# Varying a minibinder against a DUF3848 domain-containing protein

The target is a DUF3848 domain-containing protein from Oscillospiraceae: MLVKAEVVKKADELNRIAAKLLPLPEGLTQAEQLLYKSLCIVYREFRAGQIDKKQALDEKKELYRAYINGAYALDLWQTYGEYAKVFQKCQYEIHHDGCEVCKRLNDILCGMGRGKANETH

The starting design is a 77-residue minibinder: SAISALLEYYEGLKEDLEEWLELAEEAYNLLKDFLSDEEKEMFENMIEKLKEVIAMYESDDDDEYVSKSSLFGDDDN

Predicted starting complex, target first:
């Protein structure tokens, strides 16, 4: 089960490192790497004078919100990705020749959607 | 900006969840008379969790999560 406090703690860890503009840490998931790289961009732009402090804080806030919500979305993809076999049951045992709703949901769960969720690792 | 492109990636996850929810509710209505009790429970739990996460994306209440950490001291102000 995903714990929000632990997701926020990870984001704070990455923010602290990004503020120092250190190289990308090892062992990060793809979502964590995206957050880290985005935070580094914010800090570089702020120090270069391209954005002011208020804008930098606003952008960090948006990045945190997106990262936290994205973590929950990715956890759902991981948790329920095996649901595709129920939709195959619809196609082969119940509606024969397929149900368009179940076909599209199966495509989301087994293909592009599950791949999207895991690719951000 | 480059930040906007990355934020759009995360918003795309929300859009996929919204499509997932719509299809899951329709599929559940079509399938539920043929599902085991275990399969029904899994389906219902999935739908409930989808609604919860989508609601989180629509919430504006996350200001308290911004960190103050920085090499330049009070950089978050």
């Amino acid at each position: 089960m995903l714990v929000k406090a632990e997701v926020v703690k990870k984001a704070d860890e990455l923010n602290r490192i990004a503020a120092k503009l250190l190289p990308l840490p090892e062992g990060l998931t793809q979502a964590e790497q995206l957050l880290y790289k985005s935070l580094c961009i914010v800090y570089r732009e702020f120090r270069a004078g391209q954005i002011d402090k208020k804008q930098a804080l606003d952008e960090k806030k948006e990045l945190y919100r997106a990262y936290i919500n994205g973590a929950y979305a990715l956890d759902l993809w991981q948790t329920y990705g095996e649901y595709a076999k129920v939709f195959q049951k619809c196609q082969y045992e119940i509606h024969h020749d397929g149900c368009e709703v179940c076909k599209r949901l199966n495509d989301i769960l087994c293909g592009m959607g599950r791949g999207k969720a895991n690719e951000t690792h | 900006s480059a930040i906007s492109a990355l934020l759009e990636y995360y918003e795309g996850l929300k859009e996929d969840l919204e499509e997932w929810l719509e299809l899951a509710e329709e599929a559940y209505n079509l399938l539920k008379d043929f599902l085991s009790d275990e399969e029904k429970e899994m389906f219902e739990n999935m739908i409930e969790k989808l609604k919860e996460v989508i609601a989180m994306y629509e919430s504006d209440d996350d200001d308290e999560y911004v960190s103050k950490s920085s090499l330049f001291g009070d950089d978050d102000n």

The site is long and mostly helical. The binder's first helix runs from target L34 and L63, past W77 and Y80, to V101 and L105. Its second helix returns along target Y83, L76 and Y72, and its tail reaches target K61 and R47.

All structures and outcomes here are computed, not measured, and real binding may differ. Each trial swaps binder residues in the incumbent, the best design so far.

## Trial 1: positions 9 and 20

The variant with Y to F at position 9 and W to I at position 20 is predicted to bind the target worse. In the first helix, Y9 touches target L34 and T120, while W20 nestles among target L76, W77, Y80, L105 and L109. Losing the broad indole ring may be costly, but the variant cannot be placed reliably and the swaps are not separated.

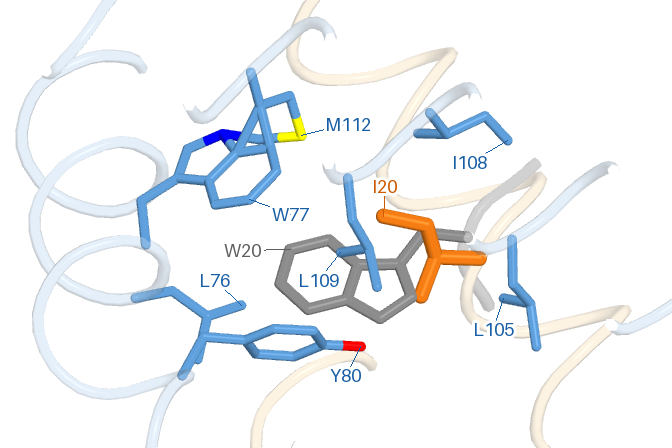
W to I at position 20, with the old side chain in gray, the new in orange, and target residues including W77, Y80 and L105 in blue. Here and below, any dashes link polar atoms that lie close in one sampled model; some don't hold up in repeat predictions, and the text doesn't count them.

## Trial 2: position 53

For V to Y at position 53, the predicted result is a loss relative to the incumbent. V53, in the second helix, rests against target Y72 and L76. Tyrosine may be too bulky there, though no trustworthy pose is available to show it.

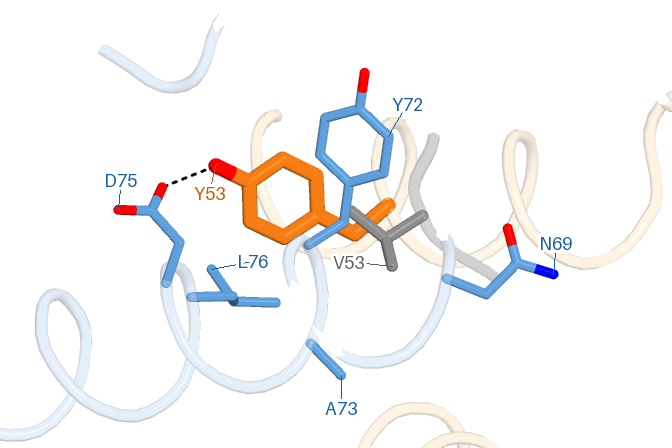
V to Y at position 53, with target Y72, A73 and L76.

## Trial 3: position 9

With Y to T at position 9, the variant is a weaker predicted binder than the incumbent. Its placement is uncertain, but a short threonine probably cannot cover target L34 and T120 as the tyrosine does.

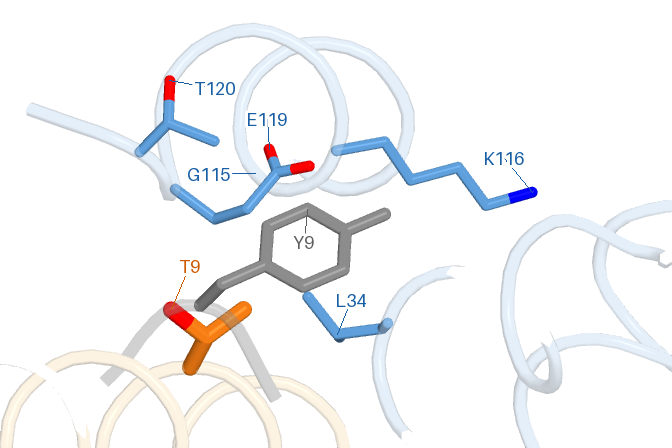
Y to T at position 9, near target L34, K116 and T120.

## Trial 4: position 7

Swapping L to I at position 7 is expected to worsen binding. L7, in the first helix, lies against target E62 and L63. Isoleucine branches closer to the backbone and may fit less comfortably, but the new pose is too uncertain to tell. The starting design remains the incumbent.

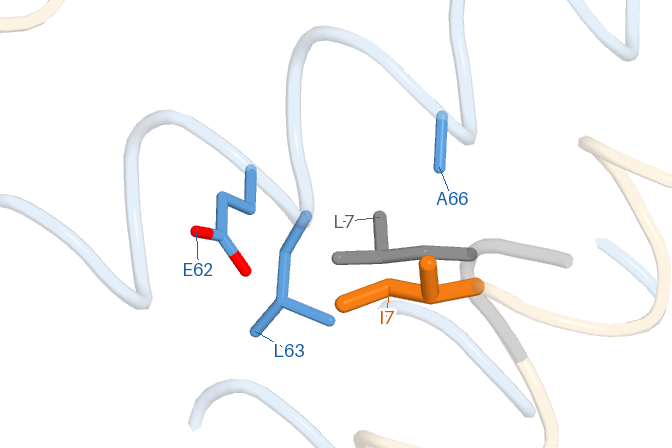
L to I at position 7, beside target E62, L63 and A66.

## Trial 5: positions 10 and 34

For Y to S at position 10 with F to L at position 34, the prediction is a large gain over the incumbent. Both sit in the first helix. Y10 lies across target A66, Y67 and G70 and hydrogen bonds to the backbone of target A31, whereas S10 bonds to the backbone of target A66 and G70. F34 touches target I94 and makes a backbone hydrogen bond with target K89, while the leucine finds no lasting partner in this model.

A small polar residue plausibly lets the helix settle closer to the target, and binder L6 does gain target L35 and L63. Neither swap is tested alone, so the credit belongs to the pair. Both are carried forward.

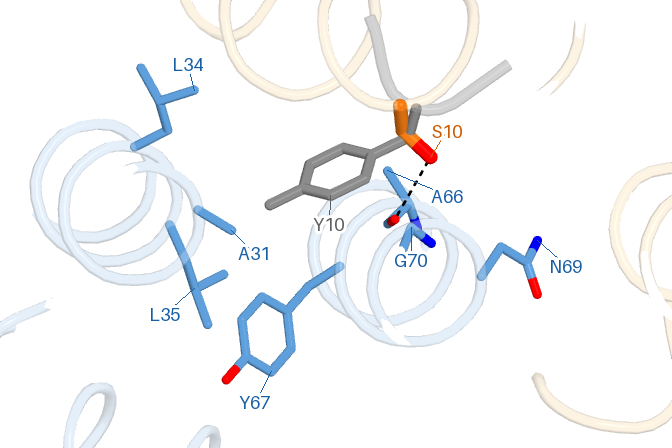
Y to S at position 10, with target A31, A66, Y67 and G70.

## Trial 6: position 49

The variant with K to D at position 49 is a stronger predicted binder than the incumbent. In the second helix, K49 leans on target L76, whereas D49 meets target Y80 and hydrogen bonds to it. A short carboxylate is a good acceptor for a tyrosine hydroxyl, which may explain the gain. Binder N45 also gains a backbone hydrogen bond with Y80, and binder D16 bonds to the backbone of target R114. D49 joins the incumbent.

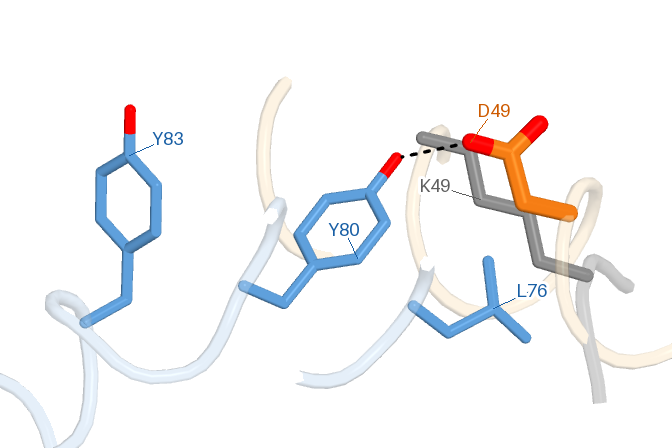
K to D at position 49, with target L76, Y80 and Y83.

## Trial 7: position 30

With L to I at position 30, the design is predicted to bind about as well. Late in the first helix, either side chain covers target V101. Isoleucine also reaches target H95, to no evident benefit, and L30 stays.

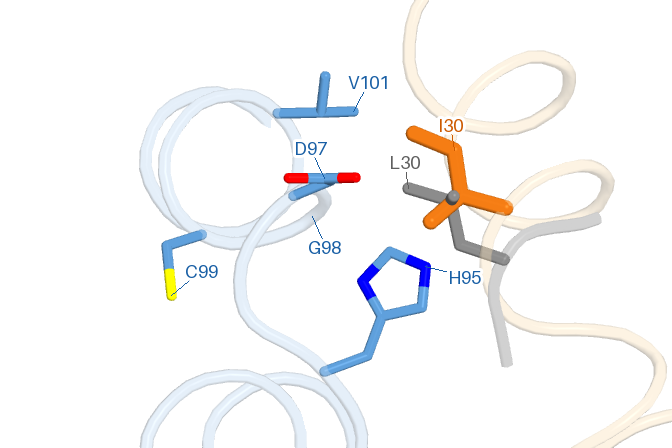
L to I at position 30, near target H95 and V101.

## Trial 8: position 34

For L to E at position 34, the computed result is parity with the incumbent. Binder L34 touches target I94 in the incumbent's model, and glutamate does the same. This helix end seems exposed enough to tolerate a charge, but the swap is not kept.

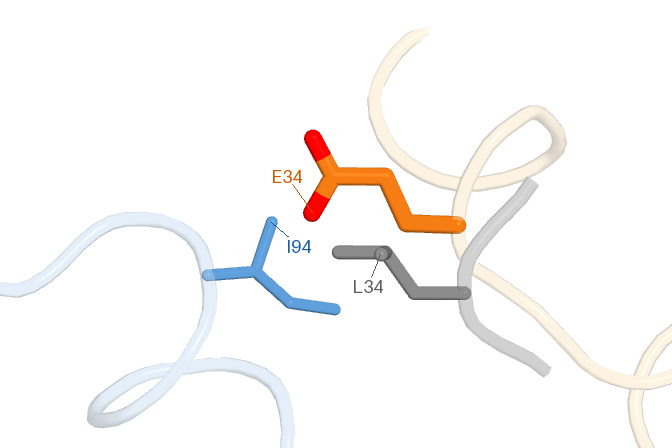
L to E at position 34, beside target I94.

## Trial 9: positions 7 and 66

Combining L to M at position 7 and V to W at position 66 gives an equivalent predicted binder. M7 preserves the contact with target E62. In the tail, V66 touches target K61, and tryptophan extends to target K60 and Y64 as well. Extra contact on a flexible segment may be worth little, and the incumbent stands.

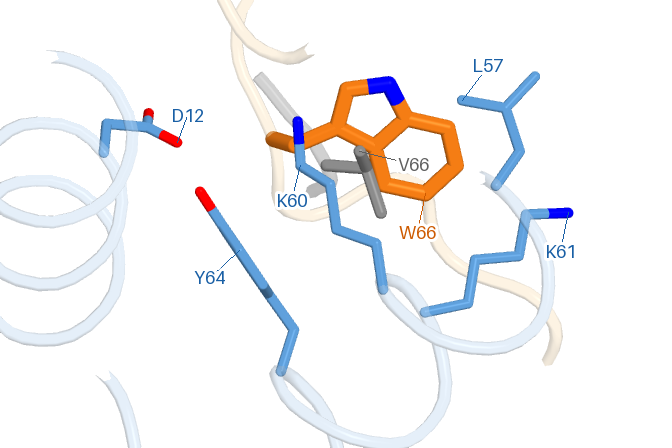
V to W at position 66, with target K60, K61 and Y64.

## Trial 10: positions 20 and 53

The variant with W to L at position 20 and V to L at position 53 is predicted to bind far worse. L20 holds target W77 and Y80 and adds A84, but gives up target L76, L105, I108 and L109, and the binder shifts. L53 meets target Y72, A73 and L76 just as valine does. The contacts point toward the missing tryptophan, although the swaps are not separated.

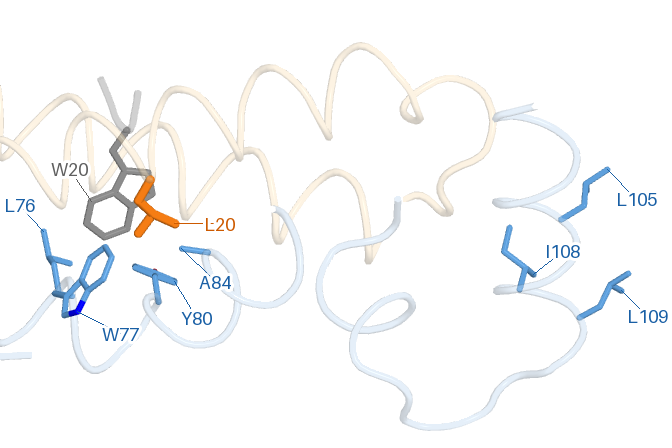
W to L at position 20, among target W77, Y80, A84 and L105.

## Trial 11: position 65

For Y to F at position 65, predicted binding is level with the incumbent. This tail ring stays against target V8 and I68 and trades target K4 for Y64. The hydroxyl appears dispensable, but removing it brings no advantage, so Y65 stays.

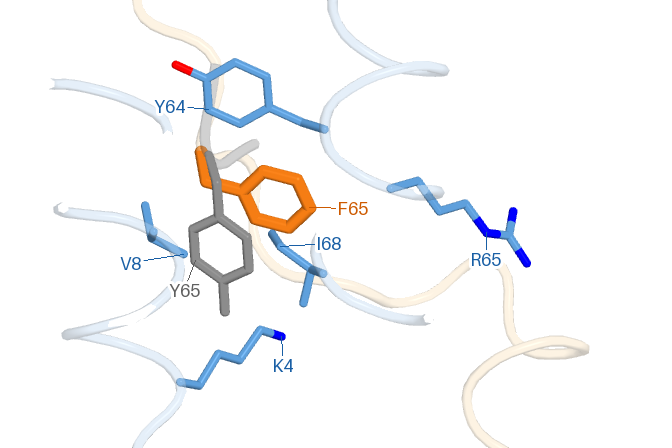
Y to F at position 65, with target K4, V8, Y64 and I68.

## Trial 12: position 57

Set against the incumbent, the variant with Y to L at position 57 is a far weaker predicted binder. At the end of the second helix, leucine retains the backbone hydrogen bond with target R65 and the contact with target N69, and adds target Y72. These local contacts do not explain the loss. Farther away, binder A2, I3 and Y9 lose target I41, E59 and Q30 respectively, so the ring may help set how the helices sit.

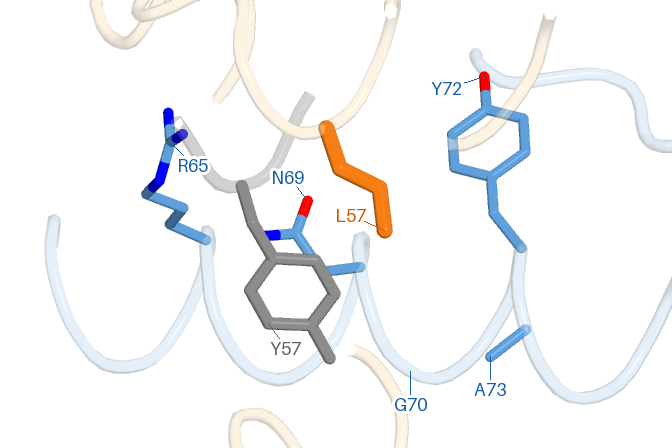
Y to L at position 57, near target R65, N69 and Y72.

## Trial 13: positions 57 and 71

With Y to L at position 57 and L to D at position 71, the design is expected to bind far worse. Here L57 loses the backbone hydrogen bond with target R65. In the tail, L71 lies among target Y43, F46, A56 and L57; aspartate keeps only Y43 of these and forms a salt bridge with target K60. The swap at 57 is very costly alone, so D71 offers no rescue, but its own effect is unclear.

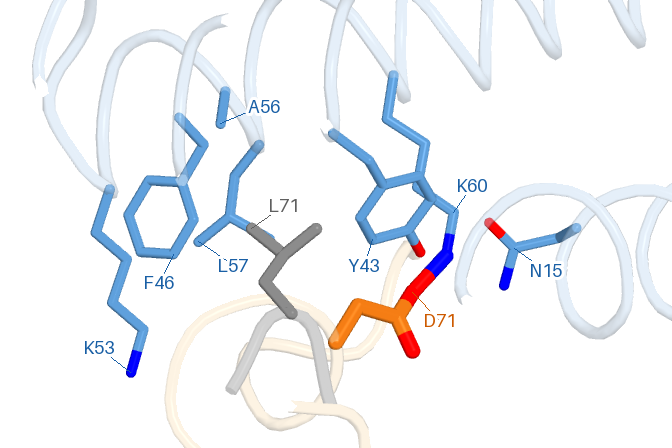
L to D at position 71, with target Y43, F46 and K60.

## Trial 14: positions 34 and 46

For L to Q at position 34 with M to I at position 46, the modelled result is a loss. Q34 still touches target I94. In the second helix, I46 contacts target Y80 and Y83 but lacks the backbone hydrogen bond that M46 makes with Y80. Since position 34 tolerates glutamate, the branched isoleucine is the likelier cause, though it is not isolated.

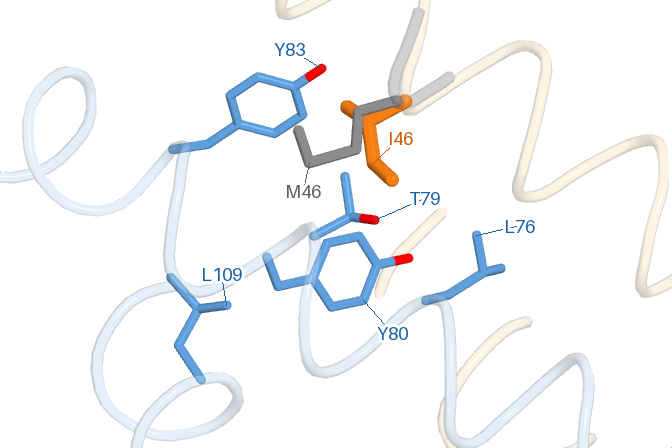
M to I at position 46, beside target Y80 and Y83.

## Trial 15: positions 23 and 67

The variant with L to Y at position 23 and S to D at position 67 is an equivalent predicted binder. In the first helix, Y23 covers target V101, R104 and L105 as leucine does, suggesting room for a ring. Tail position 67 only grazes the target in either form. Neither swap is retained.

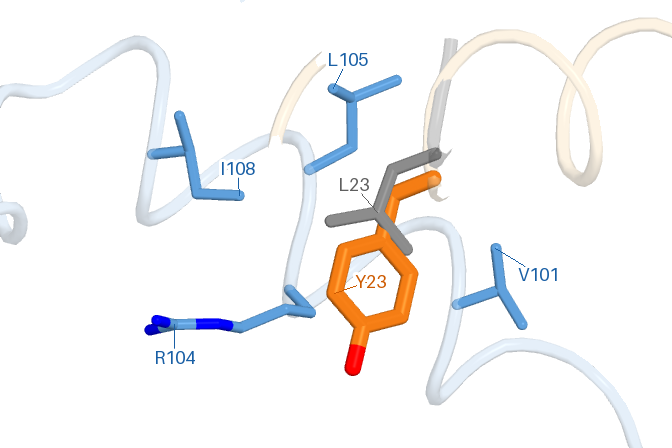
L to Y at position 23, with target V101, R104 and L105.

## Trial 16: positions 3 and 67

With I to A at position 3 and S to D at position 67, the design is predicted to bind about as well. Near the binder's N terminus, A3 keeps target L63 but no longer reaches target S38 or E59. D67 now makes a backbone hydrogen bond with target K60. The effects may be small or may cancel, and the incumbent is unchanged.

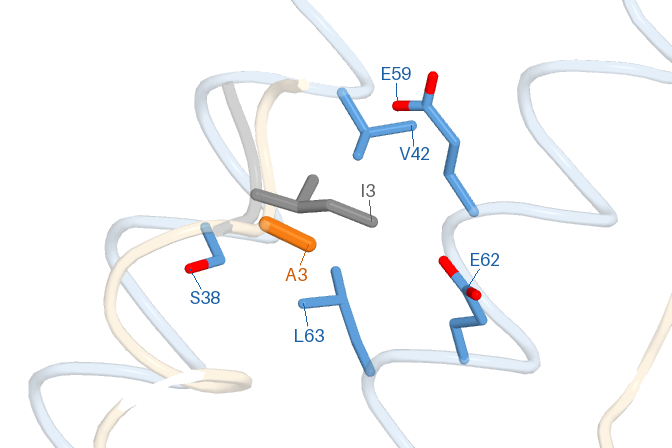
I to A at position 3, near target S38, E59 and L63.

## Trial 17: positions 20 and 53

For W to I at position 20 with V to M at position 53, the prediction is a large loss. Of the tryptophan's partners, I20 retains only target W77. M53 keeps the valine's contacts and adds target N69, and the binder moves on the target. An underfilled pocket at 20 is a plausible cause, though extra bulk at 53 may contribute.

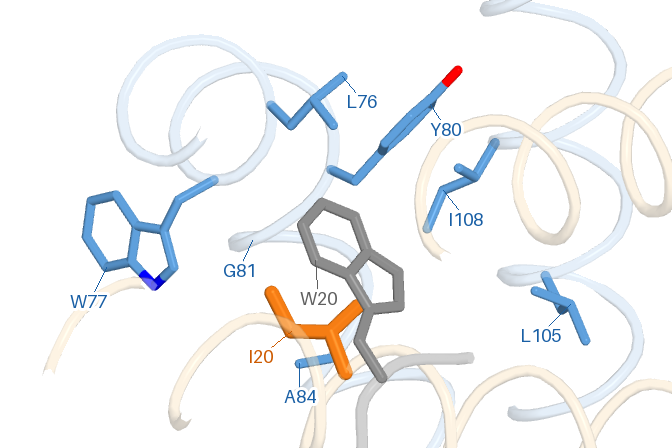
W to I at position 20, among target L76, W77, Y80 and L105.

## Trial 18: positions 8 and 69

Pairing E to L at position 8 with S to Q at position 69 yields a binder computed to match the incumbent. Position 8, in the first helix, has no persistent target contact either way. In the tail, S69 skims target N15 and R16, while Q69 hydrogen bonds to target D12. An exposed bond competes with water and may add little. Neither swap is kept.

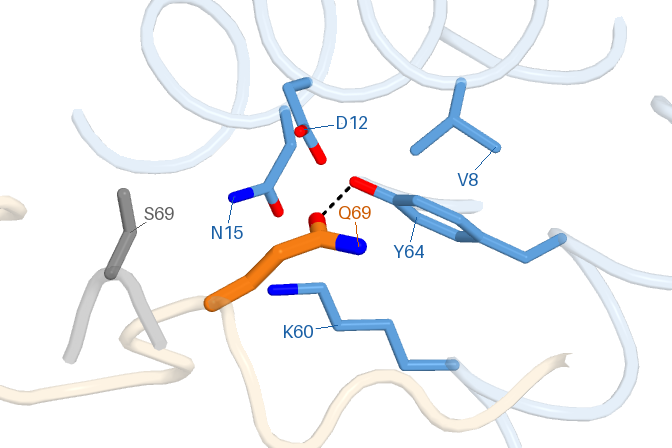
S to Q at position 69, with the old binder laid onto the new pose, near target D12 and N15.

## Trial 19: positions 20 and 57

The variant with W to M at position 20 and Y to F at position 57 is predicted to bind worse. M20 touches only target W77. F57 preserves the contacts with target R65 and N69 and adds target A73. Lost packing at 20 is the more visible explanation, but a role for the missing hydroxyl at 57 cannot be excluded.

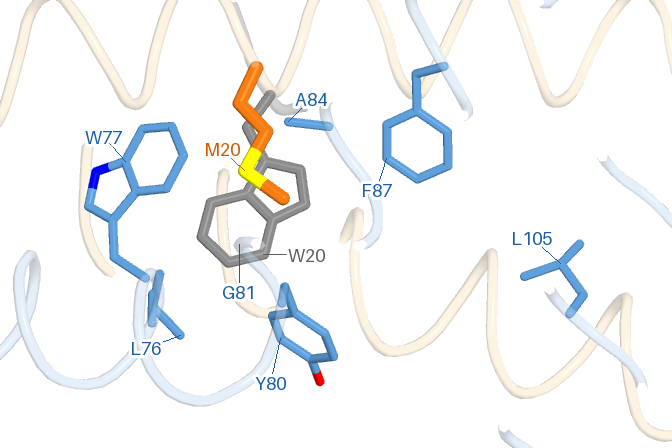
W to M at position 20, with target W77, Y80 and L105.

## The best design and what the target wants

The best design comes from trial 6. It carries Y to S at position 10, F to L at position 34 and K to D at position 49, and is predicted to bind far better than the start.

Its sequence is: SAISALLEYSEGLKEDLEEWLELAEEAYNLLKDLLSDEEKEMFENMIEDLKEVIAMYESDDDDEYVSKSSLFGDDDN

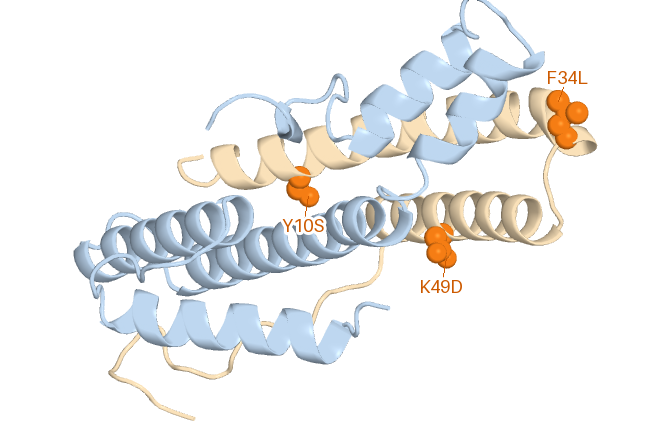
The whole final complex, with the target in pale blue, the binder in pale orange and side chains that differ from the start as orange spheres.

The predictions favor tryptophan at binder position 20, bridging target W77 and Y80 to L105, I108 and L109, and tyrosine at 57, beside target R65 and N69. They favor aspartate at 49 as a hydrogen bond partner for target Y80, and a compact valine at 53 against target Y72 and L76. A small polar serine at 10, facing the backbone of target A66, is favored together with leucine at 34. Tyrosine at 9 and methionine at 46 also appear worth keeping.

The predictions disfavor leucine at 57 and, with less structural certainty, isoleucine at 7, threonine at 9 and tyrosine at 53. Every variant that shrinks W20 also fares worse, though each carries a second swap. Binder positions 23, 30 and 34 tolerate some variety, and added contacts in the tail bring no predicted gain.